# Shaping a minibinder for an AAA domain protein

The target is an AAA domain protein from Pseudomonadota.

Target sequence, possibly a single domain of the protein: MSNLSAIGLCGPHRTGKTTLARAYAEKHGIPFVVTSTSAVFAKHGLDPAAPMDFKTRIDIQLKILDAAEEAWQKHGESAWITDRTPLDMLMYTLGDIQGGTEVDPTEVNGYASRCFDVTERLFGKLVAVQPGIPLVHEPGKAALNLPYLDHLNTVMIGLLFSESNRTPHSVIPRHVLDIEHRIRHIEQ

Starting minibinder: MKKIKMSKSMAKGLLSTLKIANKLNKENPEGREYGFMLLKGYATVLALDFGIMTEKEVKEKLKEISKNKDKYKEAKKFLKKVKKEINK

Predicted complex (target, then binder):
Amino acid sequence: MSNLSAIGLCGPHRTGKTTLARAYAEKHGIPFVVTSTSAVFAKHGLDPAAPMDFKTRIDIQLKILDAAEEAWQKHGESAWITDRTPLDMLMYTLGDIQGGTEVDPTEVNGYASRCFDVTERLFGKLVAVQPGIPLVHEPGKAALNLPYLDHLNTVMIGLLFSESNRTPHSVIPRHVLDIEHRIRHIEQ
Amino acid sequence: MKKIKMSKSMAKGLLSTLKIANKLNKENPEGREYGFMLLKGYATVLALDFGIMTEKEVKEKLKEISKNKDKYKEAKKFLKKVKKEINK
């Protein structure tokens, strides 16, 4: 068995990250670490369903990141795996930028830098879990919210391959849907 | 490897990504970084999905692009080249 460290599975929802993280954790006898966003909202008296502007969202995300970092630090140098990393938080924040979104690049850069810093300090390996691609042909396929998932995936791949990401990473190919093959990819 | 055509879902994702990347690239130097990141992400996704390049080859290409004085333009050229390979 190779060197086990903190492993982050990165990617959008609906990719099977949670199932994969849990199965990997069980096979290797390490904790599957879950973080709670709702506890941060409750602690600060905030309503996660309330409309908010982009600046307010970043401020909240920084609080969520602080709470997550505190929880992750408790594992010290022990091995663990999670299905939500600081880059996942950043992926959703960036992925929700639309043509009409008011964006302060300085605030985004500060938040992004914080996400990369925490990732570098607390994670030894990141593995991208992409939305799967069926081998059956696309013509006439009723793919519903797949453009949003593909957009989020594009953002995540961009983050992982960014110069700002100093944590080793790899990408599970989209056609690899089998959980055993996905586990073997992580083990490399 | 099977030849895979770009689905309608992937085409919509591409359009959304390109719109945001162009917006961020125009606004200021920090916006350019995020636009550059998005272009690299999409080019990478396409290159990997369609078997144009291995992960190692993509990482080396992106490292080369990042050293270029006009890395945003080089990232756009990379994406354009990948799209041409898919359409062959």

All structures and effects on binding described here are computed, not measured.

## Target residues 146 to 154 and R174

The first mutant changes the binder's S to Y at position 9 and Y to W at position 42. It ranks far lower than the starting design, which remains the running best. In helix 1, S9 hydrogen-bonds to the target's D150 and L146 backbone, whereas Y9 only rests against L146. In helix 2, W42 gains contact with target D150 and T154, and the pose shifts. Either larger side chain could be responsible.

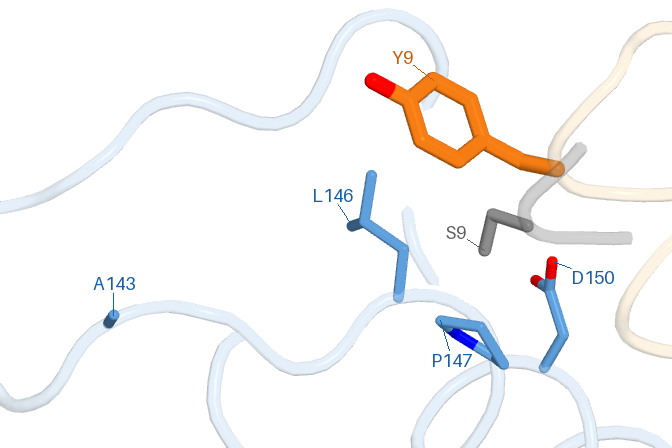
S to Y at position 9 beside target L146, P147 and D150, with the old side chain gray, the new one orange and target residues blue. The close-ups each come from a single predicted structure, whose polar contacts are dashed; the description keeps to bonds found in a majority of the models.

Changing D to E at position 49, in helix 2, is expected to reduce affinity. D49 forms a salt bridge with target R174, while E49 touches that arginine without the bridge. The charge is the same, so the longer side chain probably fits this spot less well.

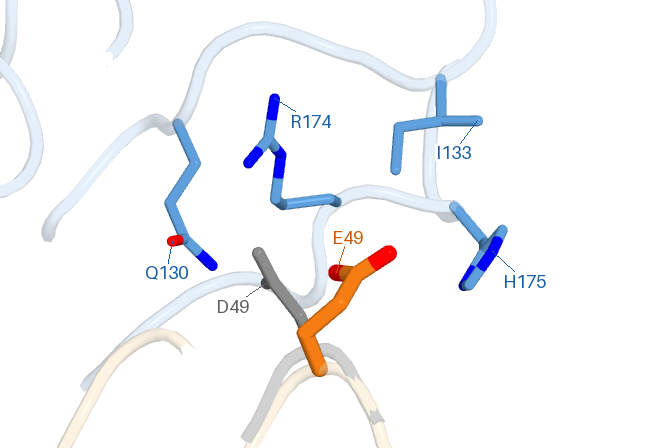
D to E at position 49, near target Q130, I133 and R174.

## The patch around target L94 and V108

With Y to F at position 34, the design ranks higher and becomes the running best. In helix 2, Y34 lies against target V108, N109 and A112 and hydrogen-bonds to the N109 backbone. F34 gives up that bond, keeps the packing and also reaches target L94, suggesting that this largely nonpolar patch prefers a ring without a hydroxyl. Elsewhere, binder K23 picks up contacts with target I97 and G99.

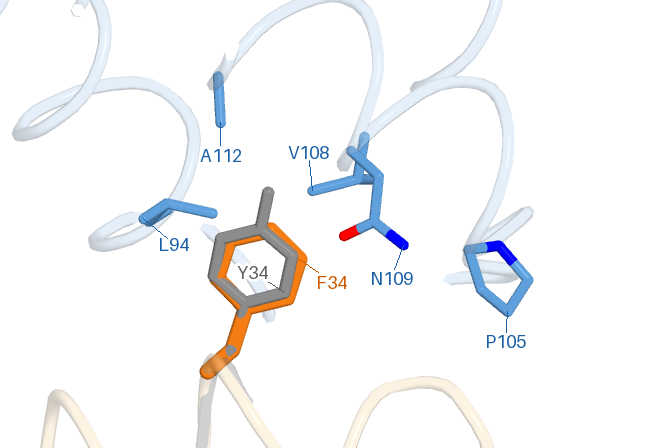
Y to F at position 34, among target L94, V108, N109 and A112.

## Along the target helix from L146 to F161 and beyond

The next mutant pairs S to V at position 9 with K to S at position 59, and is predicted to diminish binding sharply. Valine lacks the hydroxyl that S9 offers to target L146 and D150. In helix 3, serine is much shorter than K59, which lies along target F161 and H169. No reliable pose emerges, so these are only possible causes.

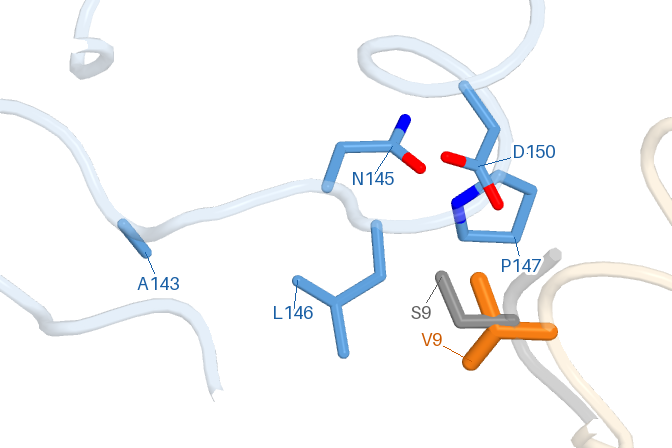
S to V at position 9, near target L146, P147 and D150.

Combining K to T at position 40 with V to E at position 58 is expected to hurt badly. Binder K40 only grazes target residues 161 to 163, while V58 sits against the ring of target F161. Placing a charge against that ring may be costly, but the mutant cannot be placed with confidence and the mutations are not tested separately.

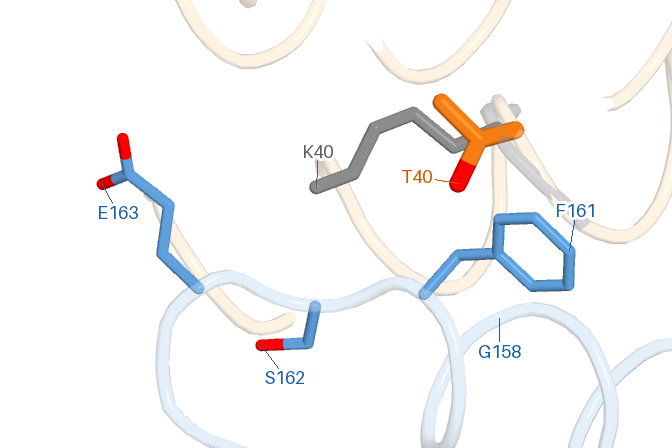
K to T at position 40, beside target F161, S162 and E163.

When G changes to Y at position 13, the modelled interface deteriorates greatly. The glycine, in helix 1, sits just within reach of target P147, D150 and H151. Tyrosine packs against P147 and H151, but its binder neighbours lose out: M10 no longer hydrogen-bonds to D150, K12 leaves P147, and S16 leaves H151. The ring probably takes up room that the helices need to approach each other.

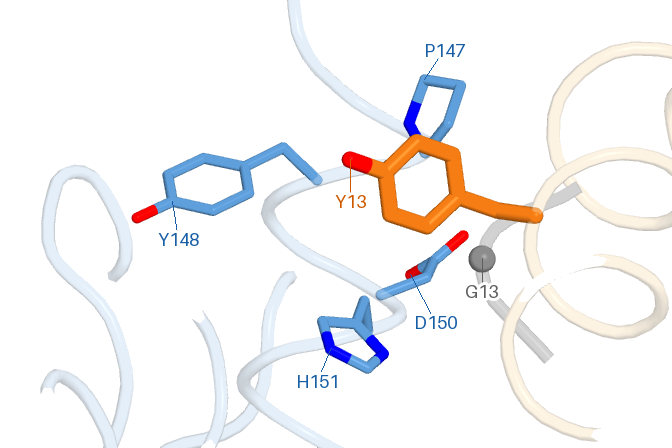
G to Y at position 13, facing target P147, D150 and H151.

Mutating M to R at position 37 is expected to reduce affinity substantially. From helix 2, M37 covers target G158, L159 and S162, a surface with no negative charge to balance an arginine. That mismatch is a plausible cause, though there is no dependable pose in which to check it.

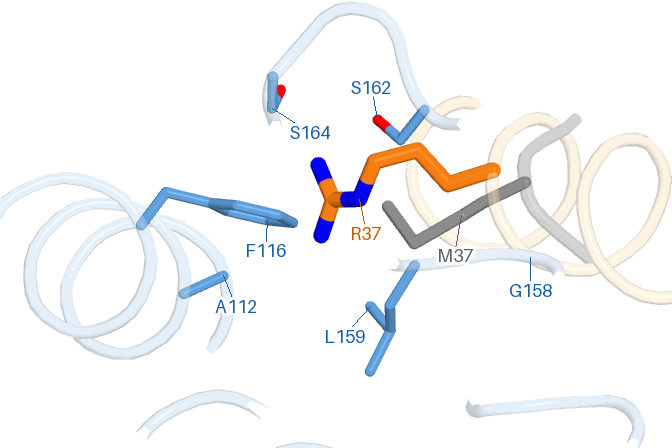
M to R at position 37, with the mutant laid onto the earlier pose near target G158, L159 and S162.

A mutant with L to S at position 48 and D to W at position 49 ranks far lower. In the running best, L48 makes nonpolar contact with target V171 and D49 pairs with target R174. The mutations remove both the greasy side chain and the charge. Either loss could matter, as could tryptophan's bulk, but the new pose is too uncertain to tell.

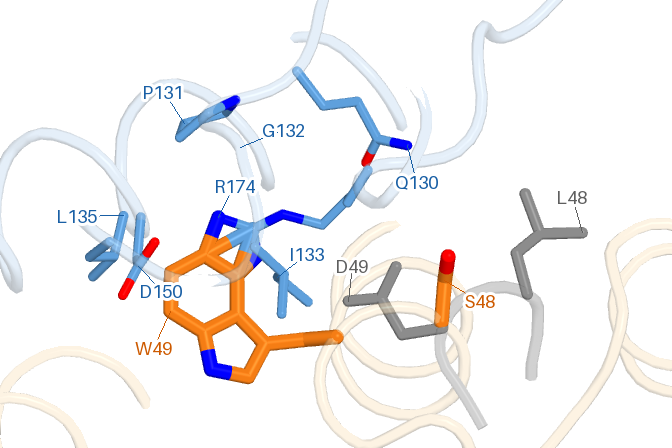
L to S at position 48 and D to W at position 49, near target Q130, I133 and R174.

## The binder's helix 2, across target P105 to I157

Together, E to N at position 30 and E to Y at position 33 are predicted to diminish binding. E30 only brushes target N109, whereas N30 settles against target P105. E33 has no steady partner, and Y33 merely skims target S162 and S164. Meanwhile, binder L14, S16 and T17 lose contacts with target T154 or H151, which may outweigh the local gains.

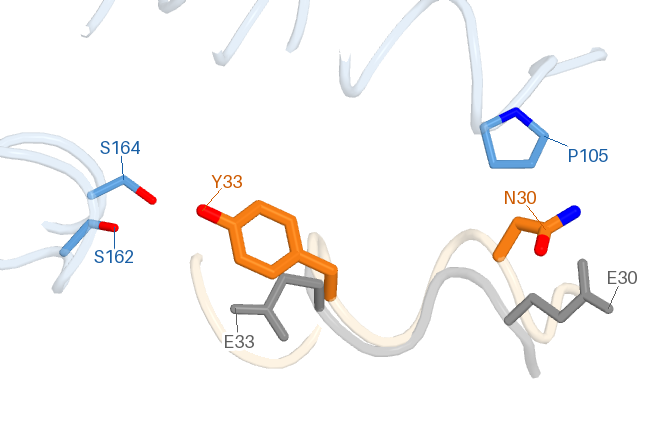
E to N at position 30 and E to Y at position 33, with the old binder laid onto the new pose near target P105, S162 and S164.

Tried alone, Y to W at position 42 is expected to hurt considerably. Tyrosine hardly reaches target T154, while tryptophan packs against it, and binder M37 trades target S162 for L94. These contacts do not explain so large a drop. The result does suggest that W42 contributes to the first mutant's poor showing.

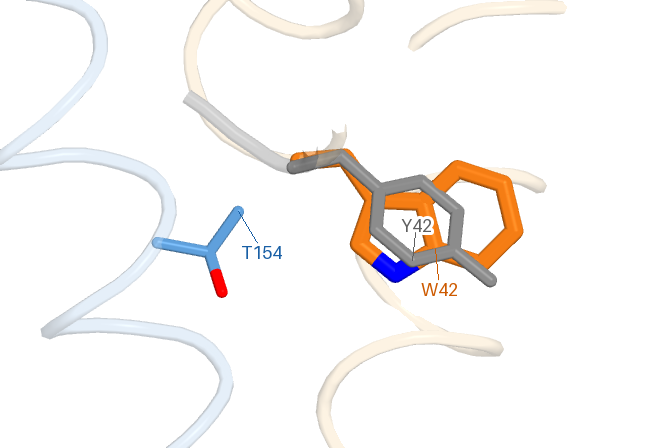
Y to W at position 42, next to target T154.

The modelled interface deteriorates with F to M at position 34 plus V to G at position 45. M34 keeps target L94, V108 and N109 but loses A112, and G45 retains little of valine's contact with target I157. Both mutations thin the nonpolar packing, and glycine may also loosen helix 2.

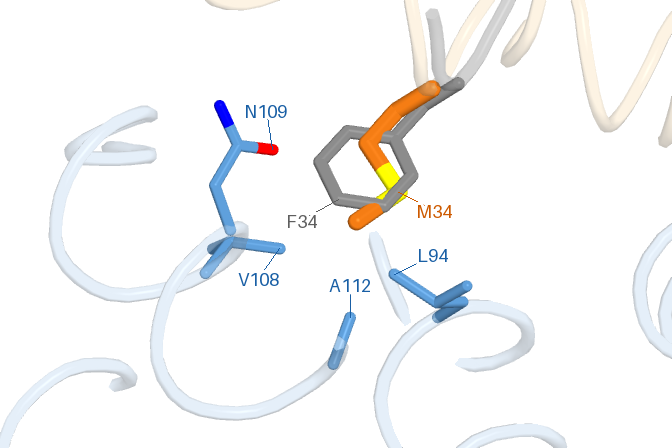
F to M at position 34, among target L94, V108, N109 and A112.

## Around target H151 and I97

Introducing T to I at position 17 and D to S at position 49 is predicted to diminish binding severely. T17 both hydrogen-bonds to target H151 and packs against H151 and T154. Isoleucine has no hydroxyl for such a bond, and S49 has no charge to offer target R174. Without a trustworthy pose, the share of each mutation is unknown.

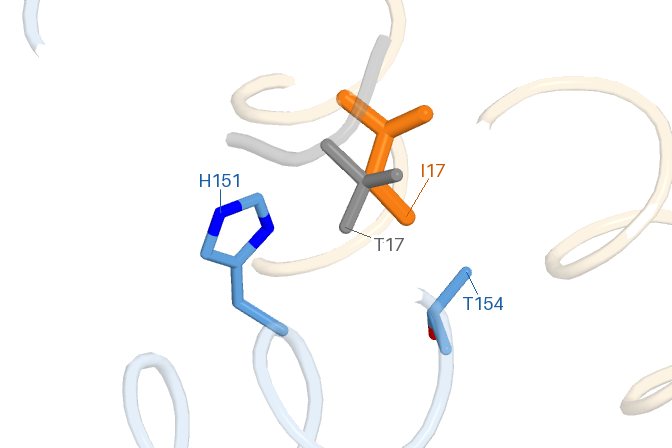
T to I at position 17, beside target H151 and T154.

The pairing of S to I at position 16 with I to V at position 20 is expected to enhance affinity, and both mutations join F34 in the running best. S16 touches target H151, while I16 spans H151 and P147. The smaller V20 keeps isoleucine's partners, target I97 and H151. Better nonpolar fit along helix 1 may account for the gain, which comes despite a lost salt bridge between binder K71 and target E163.

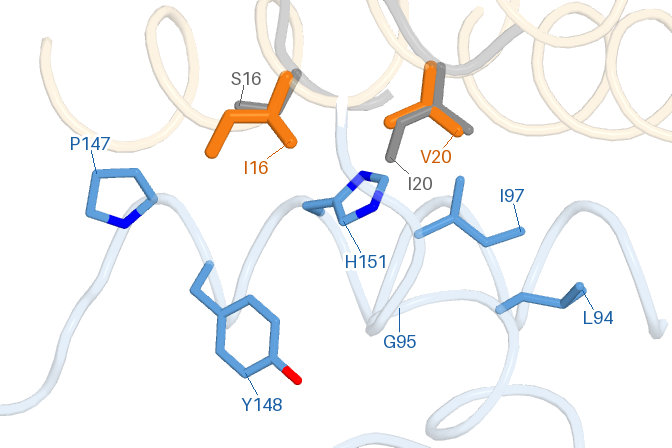
S to I at position 16 and I to V at position 20, near target I97, P147 and H151.

Going from V to F at position 20 ranks much lower. Phenylalanine keeps target I97 but loses H151. Binder T17 also loses its packing against H151, and K23 its packing against target I97 and Q98. Since both isoleucine and valine fit here, the aromatic ring is probably too bulky.

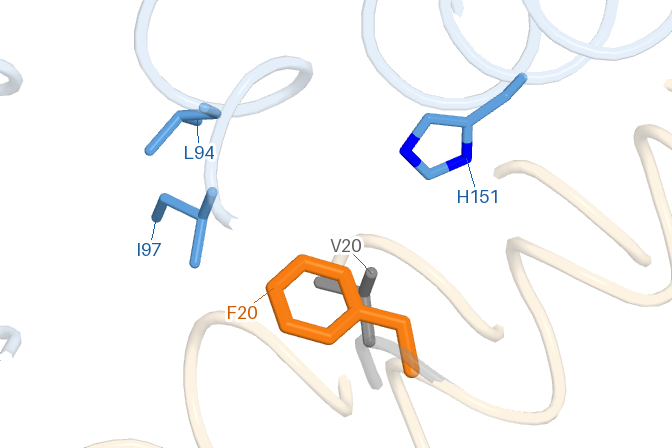
V to F at position 20, among target L94, I97 and H151.

## The target's glycine loop and the helix at P105

K to Y at position 23, together with V to I at position 58, leaves predicted binding about the same, so neither is kept. K23 runs along the target loop from I97 to T101, hydrogen-bonding to the backbone of G99 and T101. Y23 lies over G99 and G100 and retains the T101 bond. I58, like valine, rests on target F161. Both mutations appear to exchange comparable contacts.

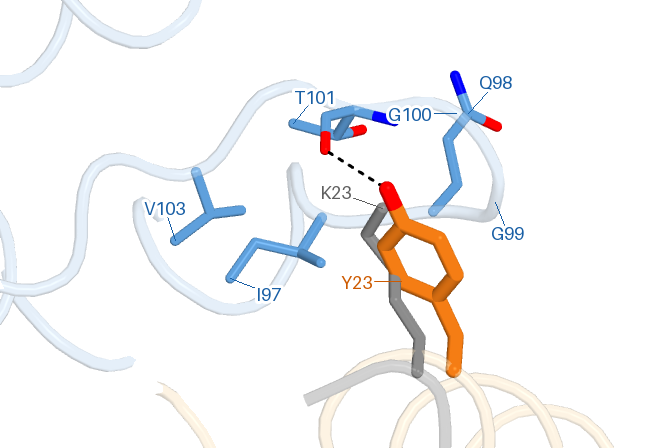
K to Y at position 23, along target residues I97 to T101.

Changing E to L at position 27 and E to D at position 30 is predicted to boost binding, and this mutant becomes the running best. E27 has no steady contact, whereas L27 meets the nonpolar ring of target P105. E30 touches only P105 in the preceding design, but D30 also reaches target T106 and N109 and hydrogen-bonds to T106, as binder N28 now does too. The pair seems to fit the start of this target helix more closely, though neither mutation can be credited alone.

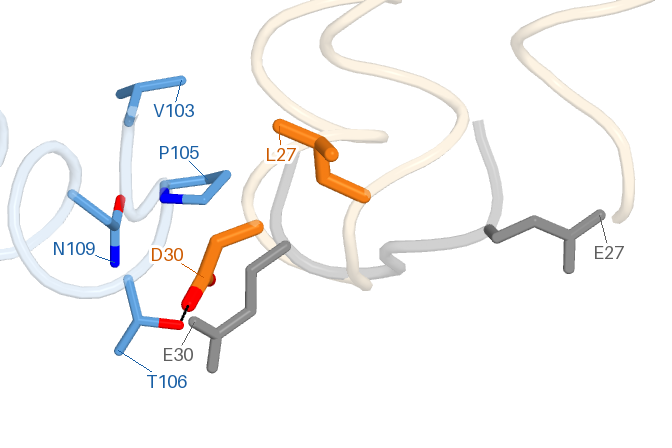
E to L at position 27 and E to D at position 30, beside target P105, T106 and N109.

A mutant carrying K to F at position 23 and S to N at position 66 ranks about level and is not carried forward. F23 spreads over target residues 97 to 101 but gives up lysine's hydrogen bonds to their backbone, so added packing may offset the loss. N66 preserves the hydrogen bond that serine makes to target E163.

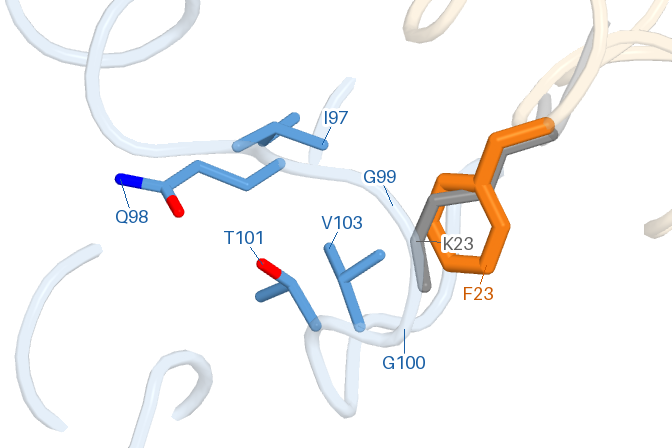
K to F at position 23, along target I97, Q98, G99, G100 and T101.

With K to F at position 23 and D to N at position 49, expected affinity is essentially unchanged, and the running best stands. F23 covers the same loop as before. N49 loses the salt bridge to target R174 but stays against it and hydrogen-bonds to target Q130. The bridge thus looks replaceable, at least alongside F23 and with a side chain of aspartate's size.

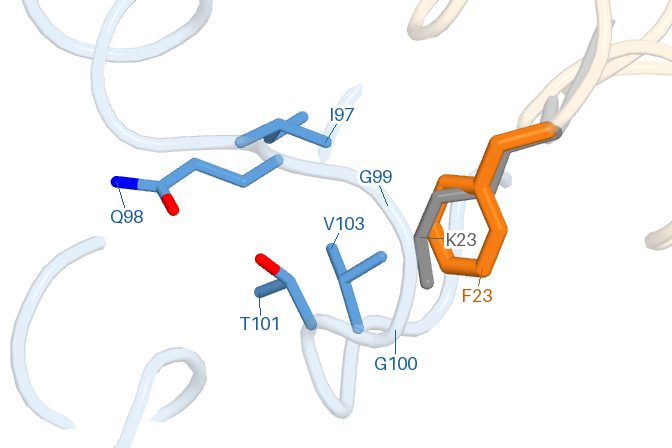
K to F at position 23, near target residues I97 to T101 and V103.

## The whole interface

The best design overall carries S to I at position 16, I to V at position 20, E to L at position 27, E to D at position 30 and Y to F at position 34. It ranks far higher than the start, and its interface is predicted with confidence.

Final sequence: MKKIKMSKSMAKGLLITLKVANKLNKLNPDGREFGFMLLKGYATVLALDFGIMTEKEVKEKLKEISKNKDKYKEAKKFLKKVKKEINK

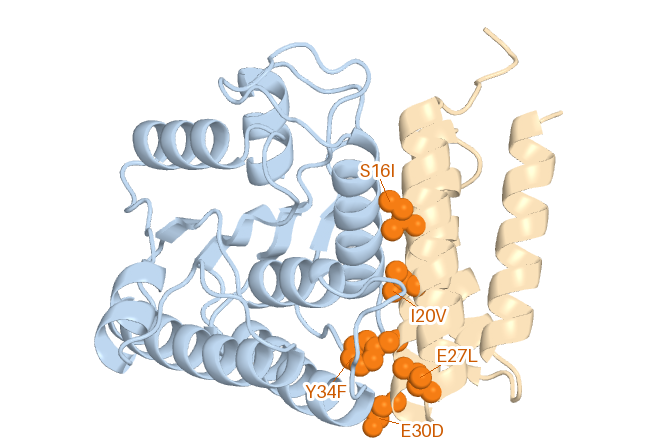
The final complex, with the target pale blue, the binder pale orange and side chains that differ from the start as orange spheres.

On the binder's helix 1, the predictions favor a close fit against target residues 146 to 154: hydrogen-bonding hydroxyls at positions 9 and 17, glycine over tyrosine at 13, and branched nonpolar side chains at 16 and 20, the latter reaching target I97. Position 23 is more tolerant, accepting lysine or an aromatic ring. Near target P105 and T106, leucine at 27 and aspartate at 30 are favored as a pair.

On helices 2 and 3, they favor phenylalanine at 34 against target L94 and V108, methionine at 37 over target G158 and L159, and a short polar side chain, aspartate or asparagine, at 49 beside target R174. The best design also keeps nonpolar contacts from V45 to target I157, L48 to target V171, and V58 and L62 to target F161, though none is tested alone.

The predictions argue against bulky rings at binder positions 13 and 20, tryptophan at 42, arginine at 37 and glutamate at 49. Less certainly, because the evidence comes from paired mutations, they also disfavor replacing S9 or T17, shrinking V45 or L48, and putting a charge at position 58.